Substitutions in a minibinder against a Neisseriaceae DUF2291 domain-containing protein

The target is a DUF2291 domain-containing protein from Neisseriaceae.

Target sequence: MRKLLCGVLIALGLAACGKQEQQAPAVSEPASEAQVQSSYCPPPLGMTAETLLENIDAGLKSTGASARVINKEIVQNECGHDVMMVTDFGGVIIKIDDNQNVLSLAAGYEMTGNTVKDVAHALPAIQVMTSPYGRAKLGELAIGQDLLKALPEVLNAAARQQGEATQDIIRDGYKYSITVENRNVAFVVRKAE

Starting minibinder: MKEEKKELARKAAREFKGAIKDPEMERIIIGLLSALASYNGQITYEEFKEYLEEALEEVKKED

Structure prediction before any mutation:
Amino acid sequence: MRKLLCGVLIALGLAACGKQEQQAPAVSEPASEAQVQSSYCPPPLGMTAETLLENIDAGLKSTGASARVINKEIVQNECGHDVMMVTDFGGVIIKIDDNQNVLSLAAGYEMTGNTVKDVAHALPAIQVMTSPYGRAKLGELAIGQDLLKALPEVLNAAARQQGEATQDIIRDGYKYSITVENRNVAFVVRKAE
Amino acid sequence: MKEEKKELARKAAREFKGAIKDPEMERIIIGLLSALASYNGQITYEEFKEYLEEALEEVKKED
């Protein structure tokens, strides 16, 4: 069931409960209890949606013209709303509460099998994931280097584990998750607790 | 064959030369490219790393 979720859902950062191991922590059988939607919403990251979006835009511009937002949709949900962006490299999802606080950020893409293109997609995805730290280039940030170093490790682990692996990094009160599932790469950041 | 694999590494070196600002970033990008080339089934990690390191030295000399 959880492993049945396609990498698209991982790339979008939607592991609702429905989902995956997503099934990850929490509630493995919620059927008997009333779901309290607010208790499943991630805690605030500590910045506004406006600030994060400005940082994402500035960071993507710093990586060159090939990484731009093509489409943006807003989806209402129990925690507030998600901003879902389609980019040249893949997808970005920002989960935002009713007070414009960012709850989580995800970026992901599908590997094409063309190695040069696949790295060209990884770089802007990681640059998006460093946006909670501001507008510095990913290589200038310790977290950017951490994510760049972790991705090869997750790829190698996935190759050994039938195409699936996840690695977590905790830094500065953030928890970053890097997941490879077959051809899909996903990064998610939430508040560490 | 072997020359095709070396040309792949040369293409990667030219594409990512500008992203490499210092030796630590060079090491990181070499590792990422090599891991992806291996994951994509194109070449082994170690063989691609060797060709990529050679190609990056060649690209640096062109400047």
């Amino acid at each position: 069931m959880r492993k049945l979720l396609c990498g698209v859902l991982i790339a979008l950062g939607l592991a609702a409960c429905g989902k995956q191991e997503q099934q990850a922590p929490a509630v493995s059988e919620p059927a008997s209890e009333a779901q309290v939607q607010s208790s499943y919403c991630p805690p605030p990251l500590g910045m506004t949606a406006e600030t994060l979006l400005e940082n994402i835009d500035a960071g993507l511009k710093s990586t060159g013209a090939s990484a731009r937002v093509i489409n943006k949709e807003i989806v209402q949900n129990e925690c507030g709303h998600d901003v879902m962006m389609v980019t040249d490299f893949g997808g970005v999802i920002i989960k935002i509460d009713d007070n414009q606080n960012v709850l989580s950020l995800a970026a992901g893409y599908e590997m094409t099998g063309n190695t040069v293109k696949d790295v060209a997609h990884a770089l802007p995805a990681i640059q998006v994931m460093t946006s909670p730290y501001g507008r510095a280039k990913l290589g200038e940030l310790a977290i950017g280097q951490d994510l760049l170093k972790a991705l090869p490790e997750v790829l190698n682990a996935a190759a050994r584990q039938q195409g699936e692996a996840t690695q977590d990094i905790i830094r500065d009160g953030y928890k970053y998750s890097i997941t490879v599932e077959n051809r899909n790469v996903a990064f998610v950041v939430r508040k560490a607790e | 064959m072997k020359e095709e694999k070396k040309e792949l590494a040369r293409k990667a070196a030219r594409e990512f030369k500008g992203a490499i600002k210092d030796p630590e970033m060079e090491r990181i990008i070499i590792g990422l490219l090599s891991a992806l080339a291996s994951y994509n089934g194109q070449i082994t990690y170690e063989e691609f790393k060797e060709y990529l390191e050679e190609a990056l030295e060649e690209v640096k000399k062109e400047d």

All structures and binding outcomes here are computational predictions, and none has been measured.

Step 1. The binder receives K11->E in helix 1, together with E24->I and I29->L in helix 2. In the starting design, E24 forms a salt bridge with the target's K149, while K11 and I29 make no lasting contact with the target. The combination brings a predicted gain and becomes the incumbent, the best design so far. E11 now rests against the target's V116, I24 grazes its Q145, and L29 just reaches its L123. The salt bridge is gone, so it appears dispensable, perhaps because exposed charges interact almost as well with water as with each other. The added surface contact may help, but the gain cannot be assigned to any one substitution.

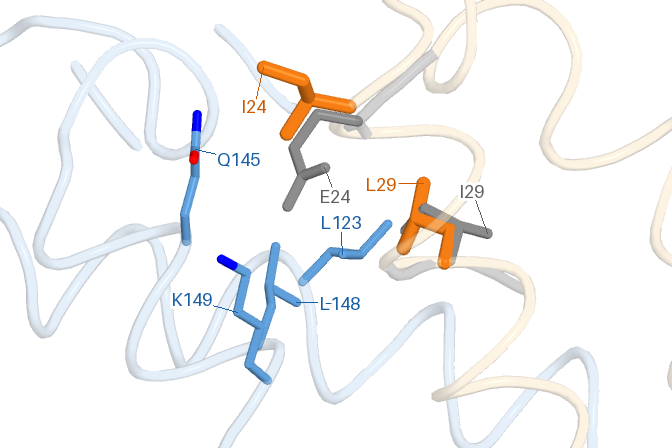
Binder substitutions E24->I and I29->L near target L123, Q145, L148 and K149, with old side chains in gray, new ones in orange and target residues in blue. Each close-up shows one of several predicted models, with close polar atoms joined by dashes; a bond that most other predictions lack is treated as absent in the text.

Step 2. F16->M in helix 1 is combined with G31->L and A37->N in helix 2. The incumbent's F16 lies against a nonpolar patch formed by the target's V116, V119, A120 and L123, while G31 skims target P152 and A37 sits against target T115. Predicted affinity is much lower, and the incumbent stays. M16 has no stable hold on the target, L31 still only skims P152, and N37 adds a hydrogen bond to T115. The binder's A35 and Y39 also pick up some packing. Losing the broad phenyl ring from its patch is a plausible cause, although the other substitutions may share the cost.

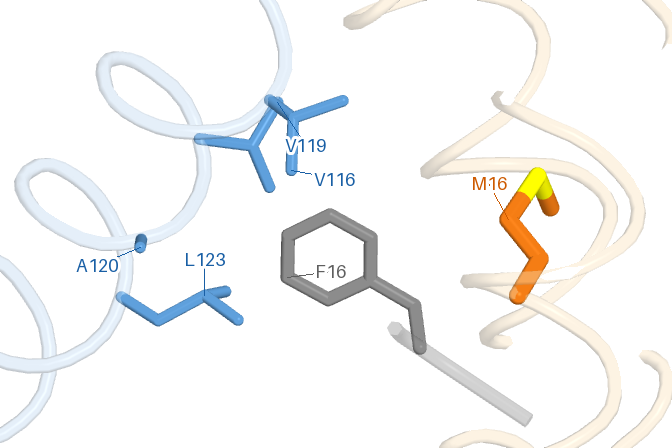
Binder substitution F16->M beside target V116, V119, A120 and L123.

Step 3. A37->Y is tried alone, replacing the methyl group that meets the target's T115 with a large aromatic side chain. The calculation strongly disfavors it, and it is dropped. Y37 still touches T115, and binder A35 gains contact with target L155, but helix 1 loosens: E11 leaves target V116, and F16 leaves target A120 and L123. There seems to be too little room at position 37, so that a ring fits only by shifting the binder away from contacts elsewhere.

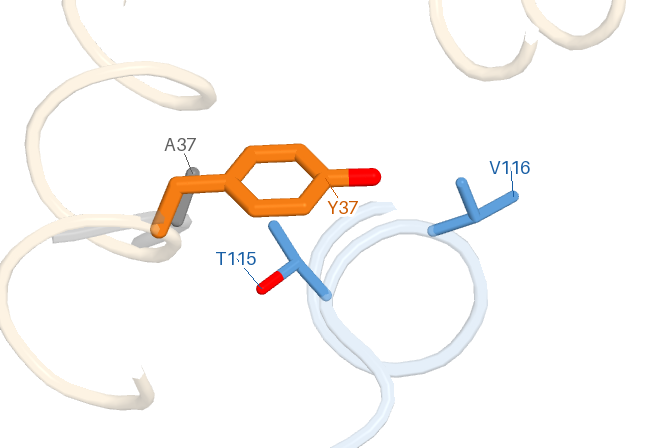
Binder substitution A37->Y with target T115 and V116.

Step 4. L29->D puts a carboxylate in helix 2, where leucine makes light contact with the target's L123. The result is a large predicted loss, and the incumbent is retained. The variant yields no reliable bound structure, so its contacts cannot be read. Aspartate is costly to strip of water beside a nonpolar surface and is also a poor helix former, and either property could be responsible. A position that contributes little contact can evidently still be demanding about its chemistry.

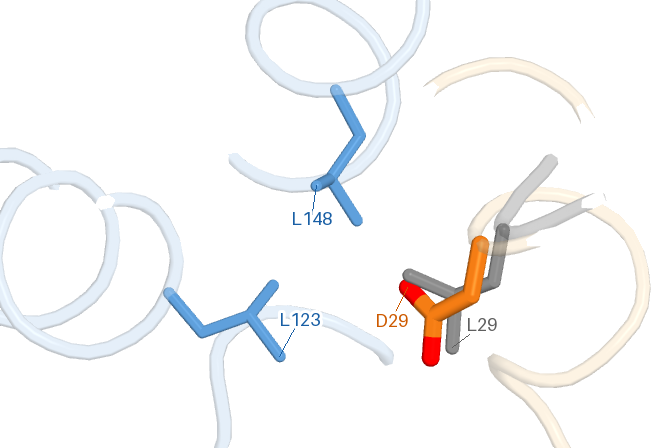
Binder substitution L29->D near target L123 and L148.

Step 5. I24->N, A35->V and A37->L are made together in helix 2. Beforehand, I24 brushes the target's Q145, A35 lies against its P152, and A37 against its T115. The set is computed to be highly unfavorable and is discarded. No dependable binding arrangement emerges. Both alanines face the target at close range, so branched replacements may hold the helix off the surface. That would agree with the tyrosine result at position 37, but the individual effects cannot be separated here.

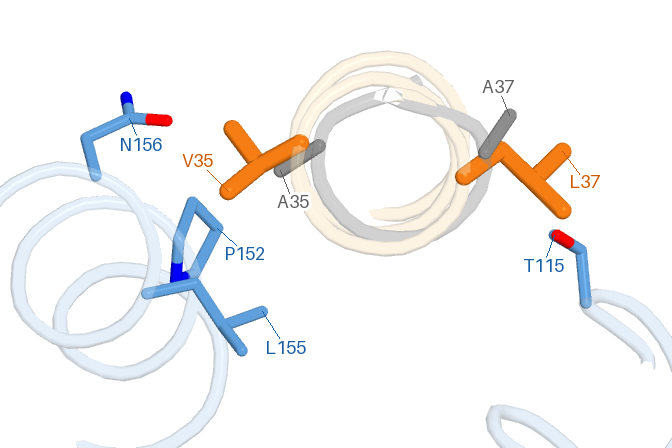
Binder substitutions A35->V and A37->L, laid onto the earlier design's pose, with target T115, P152, L155 and N156.

Step 6. I24->T exchanges the isoleucine that grazes the target's Q145 for a smaller, more polar side chain that is also beta-branched. Predicted affinity is essentially unchanged, and the incumbent keeps I24. Threonine makes the same glancing contact with Q145. Position 24 probably lies at the rim of the interface, where a fully hydrophobic side chain offers little advantage.

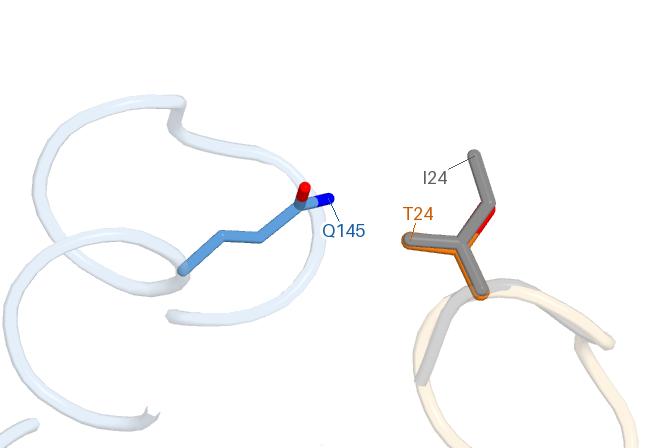
Binder substitution I24->T next to target Q145.

Step 7. Y39->M alters the far end of helix 2. The tyrosine contacts the target's M111, L155, A158 and A159 and forms a hydrogen bond to the backbone of target N182. The calculation rates the variant about level with the incumbent, so Y39 stays. M39 retains only the contact with L155, and the rest of the helix adjusts. Binder M25 and L29 settle against target L138 and L123, respectively, and binder N40 gains a hydrogen bond to the backbone of target G113. Meanwhile, binder A35 loses target P152, and binder L36 loses target D118 and V119. These shifts may offset one another, or the tyrosine may contribute less than its broad footprint suggests.

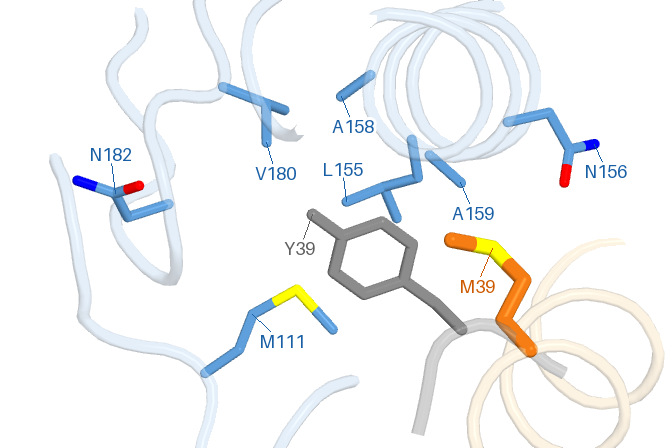
Binder substitution Y39->M among target M111, L155, A158, A159 and N182.

Step 8. I28->L moves the branch point of a helix 2 side chain that nestles against the target's Q145, L148 and K149. This substitution is predicted to boost binding, and the variant takes over as the incumbent. L28 touches the same target residues, but its neighbors in the binder sit more snugly: I24 against target Q145, M25 against target L138, and L29 against target L123. Leucine suits a helix better than isoleucine does, and its shape may let this end of helix 2 seat more closely. The benefit seems to lie in the surrounding fit.

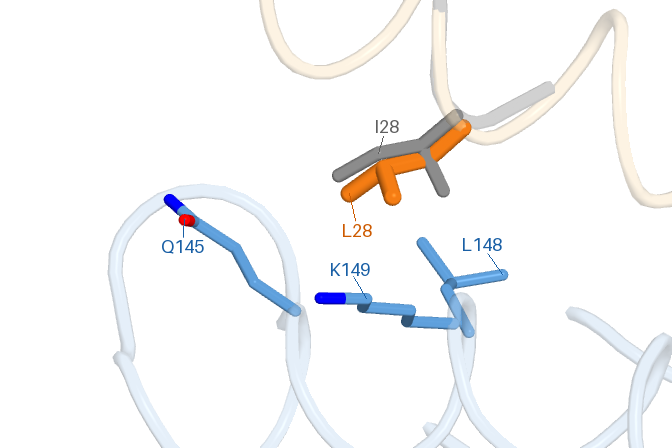
Binder substitution I28->L against target Q145, L148 and K149.

Step 9. L32->Y enlarges a residue in the middle of helix 2, where leucine fits among the target's V119, L151 and P152. Predicted affinity is far lower, and the substitution is not kept. Locally, tyrosine looks productive: it keeps those contacts, reaches target A122 and L148, and forms a hydrogen bond with target Y109. Farther along, binder L36 trades target M111 and V119 for T115, and binder Y39 loses target A158, although N40 gains a bond to the target's G113 backbone. The site appears suited to a leucine-sized nonpolar group, with the ring disturbing the packing along the helix and perhaps burying its hydroxyl at a cost.

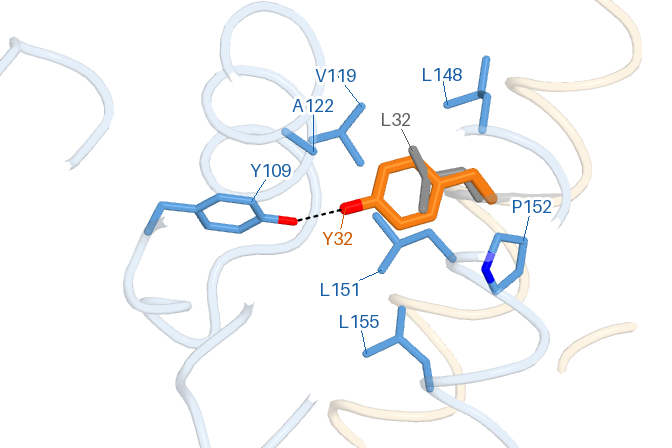
Binder substitution L32->Y with target Y109, V119, A122, L148, L151 and P152.

Step 10. L36->Q introduces an amide one turn farther along helix 2, where leucine contacts the target's M111, D118, V119 and L155. The change is computed to be favorable and is carried forward in the new incumbent. Q36 lies against target T115, D118 and V119 and no longer touches M111 or L155. This spot borders a polar part of the target, so glutamine may suit it by packing with its methylene groups while presenting a polar tip near the threonine and aspartate. The model shows no hydrogen bond from Q36 to the target, so the explanation is tentative.

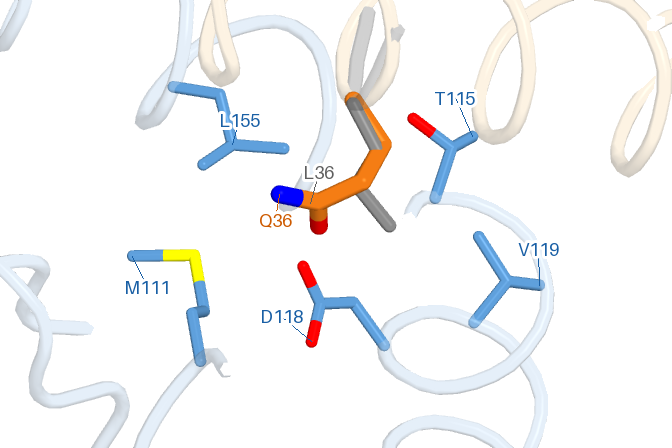
Binder substitution L36->Q with target M111, T115, D118, V119 and L155.

Step 11. R27->D reverses the charge of a helix 2 residue that has no persistent contact with the target. The calculation is essentially indifferent, and the incumbent keeps arginine. D27 does not engage the target either. The contrast with aspartate at position 29 suggests that the cost of a charge depends on its surroundings, and that at position 27 it can stay in water.

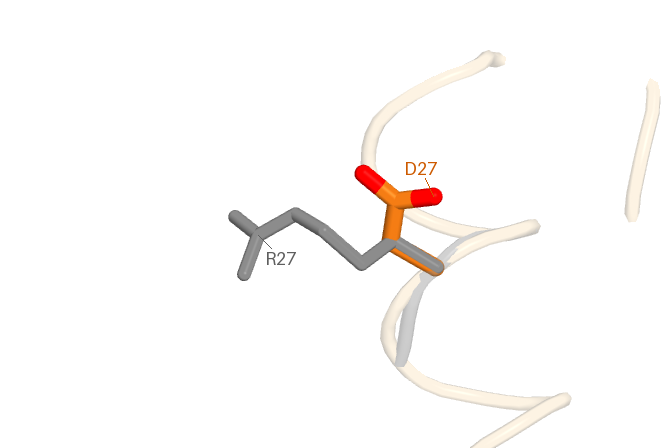
Binder substitution R27->D, with no target residue close enough to be drawn.

Step 12. E11->K and Q36->L restore starting residues, and L32->T accompanies them. In the incumbent, E11 touches the target's V116, L32 sits among its V119, L151 and P152, and Q36 meets its T115, D118 and V119. Together the substitutions are predicted to diminish binding sharply, and none is adopted. K11 still touches V116. T32 gives up V119 and forms a hydrogen bond to the backbone of target L148, while L36 now faces target L151 and L155. The binder appears to shift as a whole: its E15 and F16 leave V116, its I24 leaves Q145, and its L8 and F48 come against T115. Threonine may underfill the site at position 32, but the variant also undoes the favorable glutamine substitution, so the cause is not isolated.

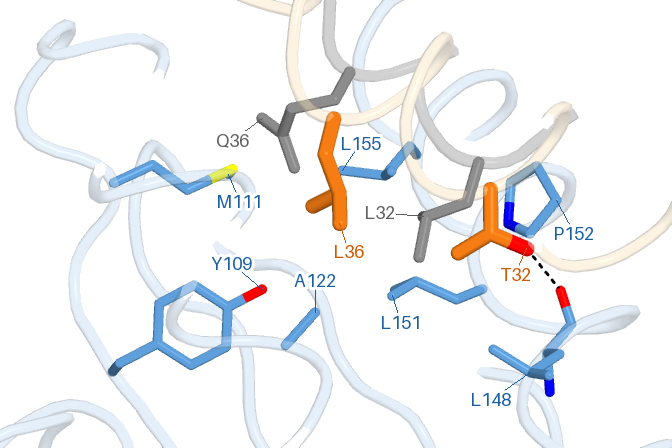
Binder substitutions Q36->L and L32->T near target Y109, M111, A122, L148, L151, P152 and L155.

Step 13. G31->D adds a charged side chain in helix 2, where glycine only just meets the target's P152. Predicted affinity stays about the same, and the incumbent is unchanged. D31 has similarly marginal contact with P152. The position probably sits at the edge of the binding face, leaving the carboxylate exposed to solvent.

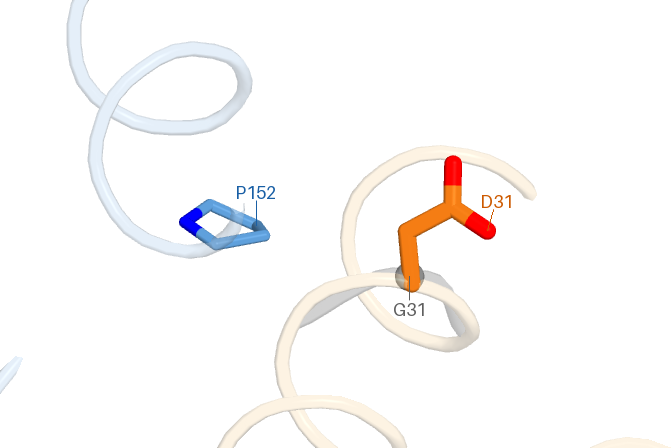
Binder substitution G31->D beside target P152.

Step 14. F16->W, L29->H and L32->R span both helices. F16 covers the target's V116, V119, A120 and L123, L29 also rests on L123, and L32 contacts target V119, L151 and P152. A large predicted loss follows, and the incumbent stands. The variant cannot be placed on the target with confidence. It brings a bulkier ring, a polar ring and a positive charge to one largely hydrophobic surface. Arginine in the enclosed site at position 32 is a likely liability, though any of these substitutions could contribute.

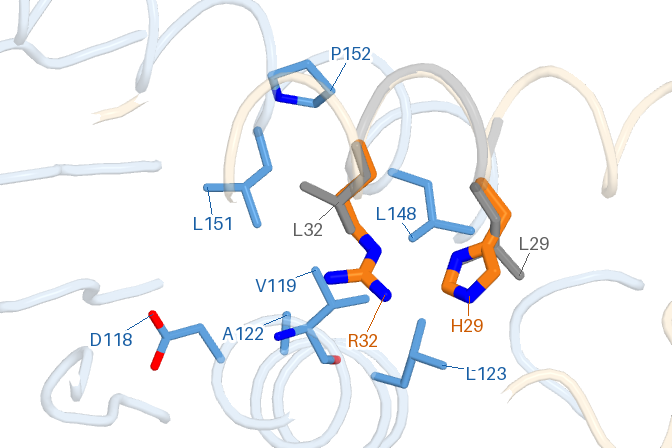
Binder substitutions L32->R and L29->H, laid onto the earlier design's pose, with target V119, A122, L123, L148, L151 and P152.

Step 15. F16->R is joined by Y39->N and N40->K. F16 occupies the target patch from V116 to L123, and Y39 contacts target M111, L155, A158, A159 and V180 while bonding to the N182 backbone. N40 forms hydrogen bonds with target T115, D118 and the G113 backbone. This combination is heavily disfavored by the calculation and is set aside. The modelled complex is too uncertain to interpret. Arginine is a poor match for a nonpolar patch, and lysine cannot both donate and accept hydrogen bonds as asparagine does. Both are plausible costs, and the tolerance of methionine at position 39 need not extend to a short polar residue.

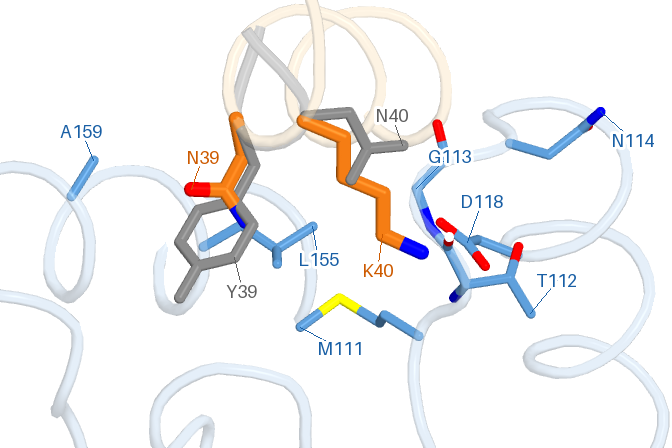
Binder substitutions Y39->N and N40->K, laid onto the earlier design's pose, with target M111, G113, N114, D118, L155 and A159.

Step 16. A19->L lengthens a helix 1 side chain that makes no consistent contact with the target. The outcome is computed to be about neutral, and the incumbent keeps alanine. L19 brushes target L123, while binder M25 loses its contact with target L138. The extra hydrophobic surface seems too peripheral to add much, or its benefit is canceled by that loss.

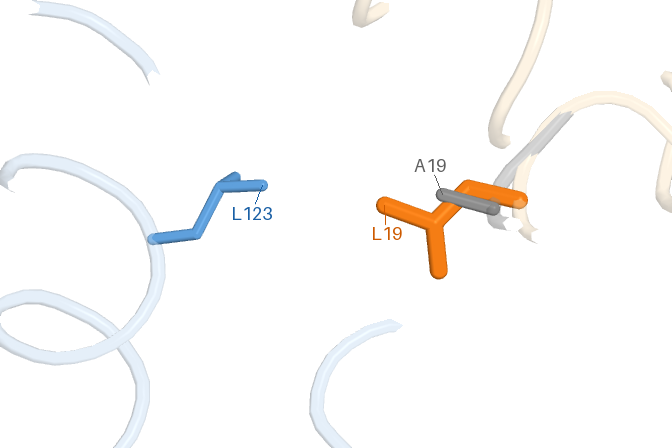
Binder substitution A19->L near target L123.

The best design overall is the incumbent from step 10, which carries K11->E, E24->I, I28->L, I29->L and L36->Q. Its predicted affinity is much higher than that of the starting design, and its interface is modelled with confidence.

Final minibinder: MKEEKKELAREAAREFKGAIKDPIMERLLIGLLSAQASYNGQITYEEFKEYLEEALEEVKKED

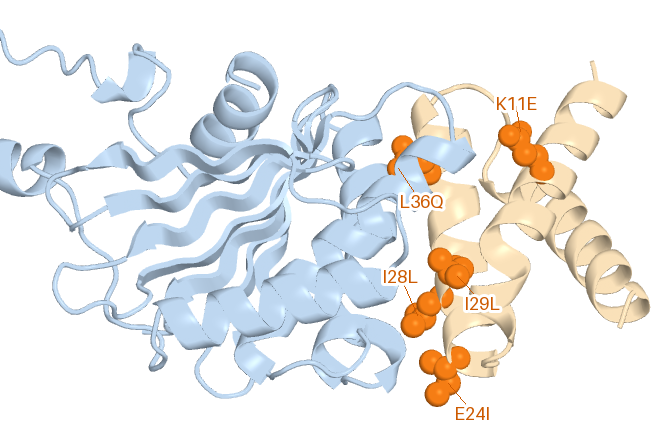
The whole final complex, with the target in pale blue, the binder in pale orange and side chains that differ from the start as orange spheres.

Against this target, the predictions favor a binder whose helix 2 lays closely fitted aliphatic side chains along the target's helices. Leucine is preferred to isoleucine at binder position 28, against target Q145, L148 and K149, and to tyrosine at position 32, among target V119, L151 and P152. Position 29 is best kept nonpolar beside target L123, with binder M25 and L33 extending the hydrophobic face. In helix 1, F16 covers target V116, V119, A120 and L123. Every variant that replaces it fares far worse in the calculation, though always with other substitutions present.

Near the target's T115 and D118, the predictions favor glutamine over leucine at binder position 36. The hydrogen bonds from binder N40 and Q42 in that region persist in the final design, but their separate value is untested. Position 37 appears to need a small residue, and alanine is the cautious choice at 35. There is more latitude at the edges, where the calculation tolerates threonine at 24, aspartate at 27 or 31, leucine at 19 and methionine at 39, each tried alone. The predictions argue against bulk at 32 and 37, charge on the hydrophobic face, and gaining a local contact or hydrogen bond at the expense of the fit of the rest of the binder.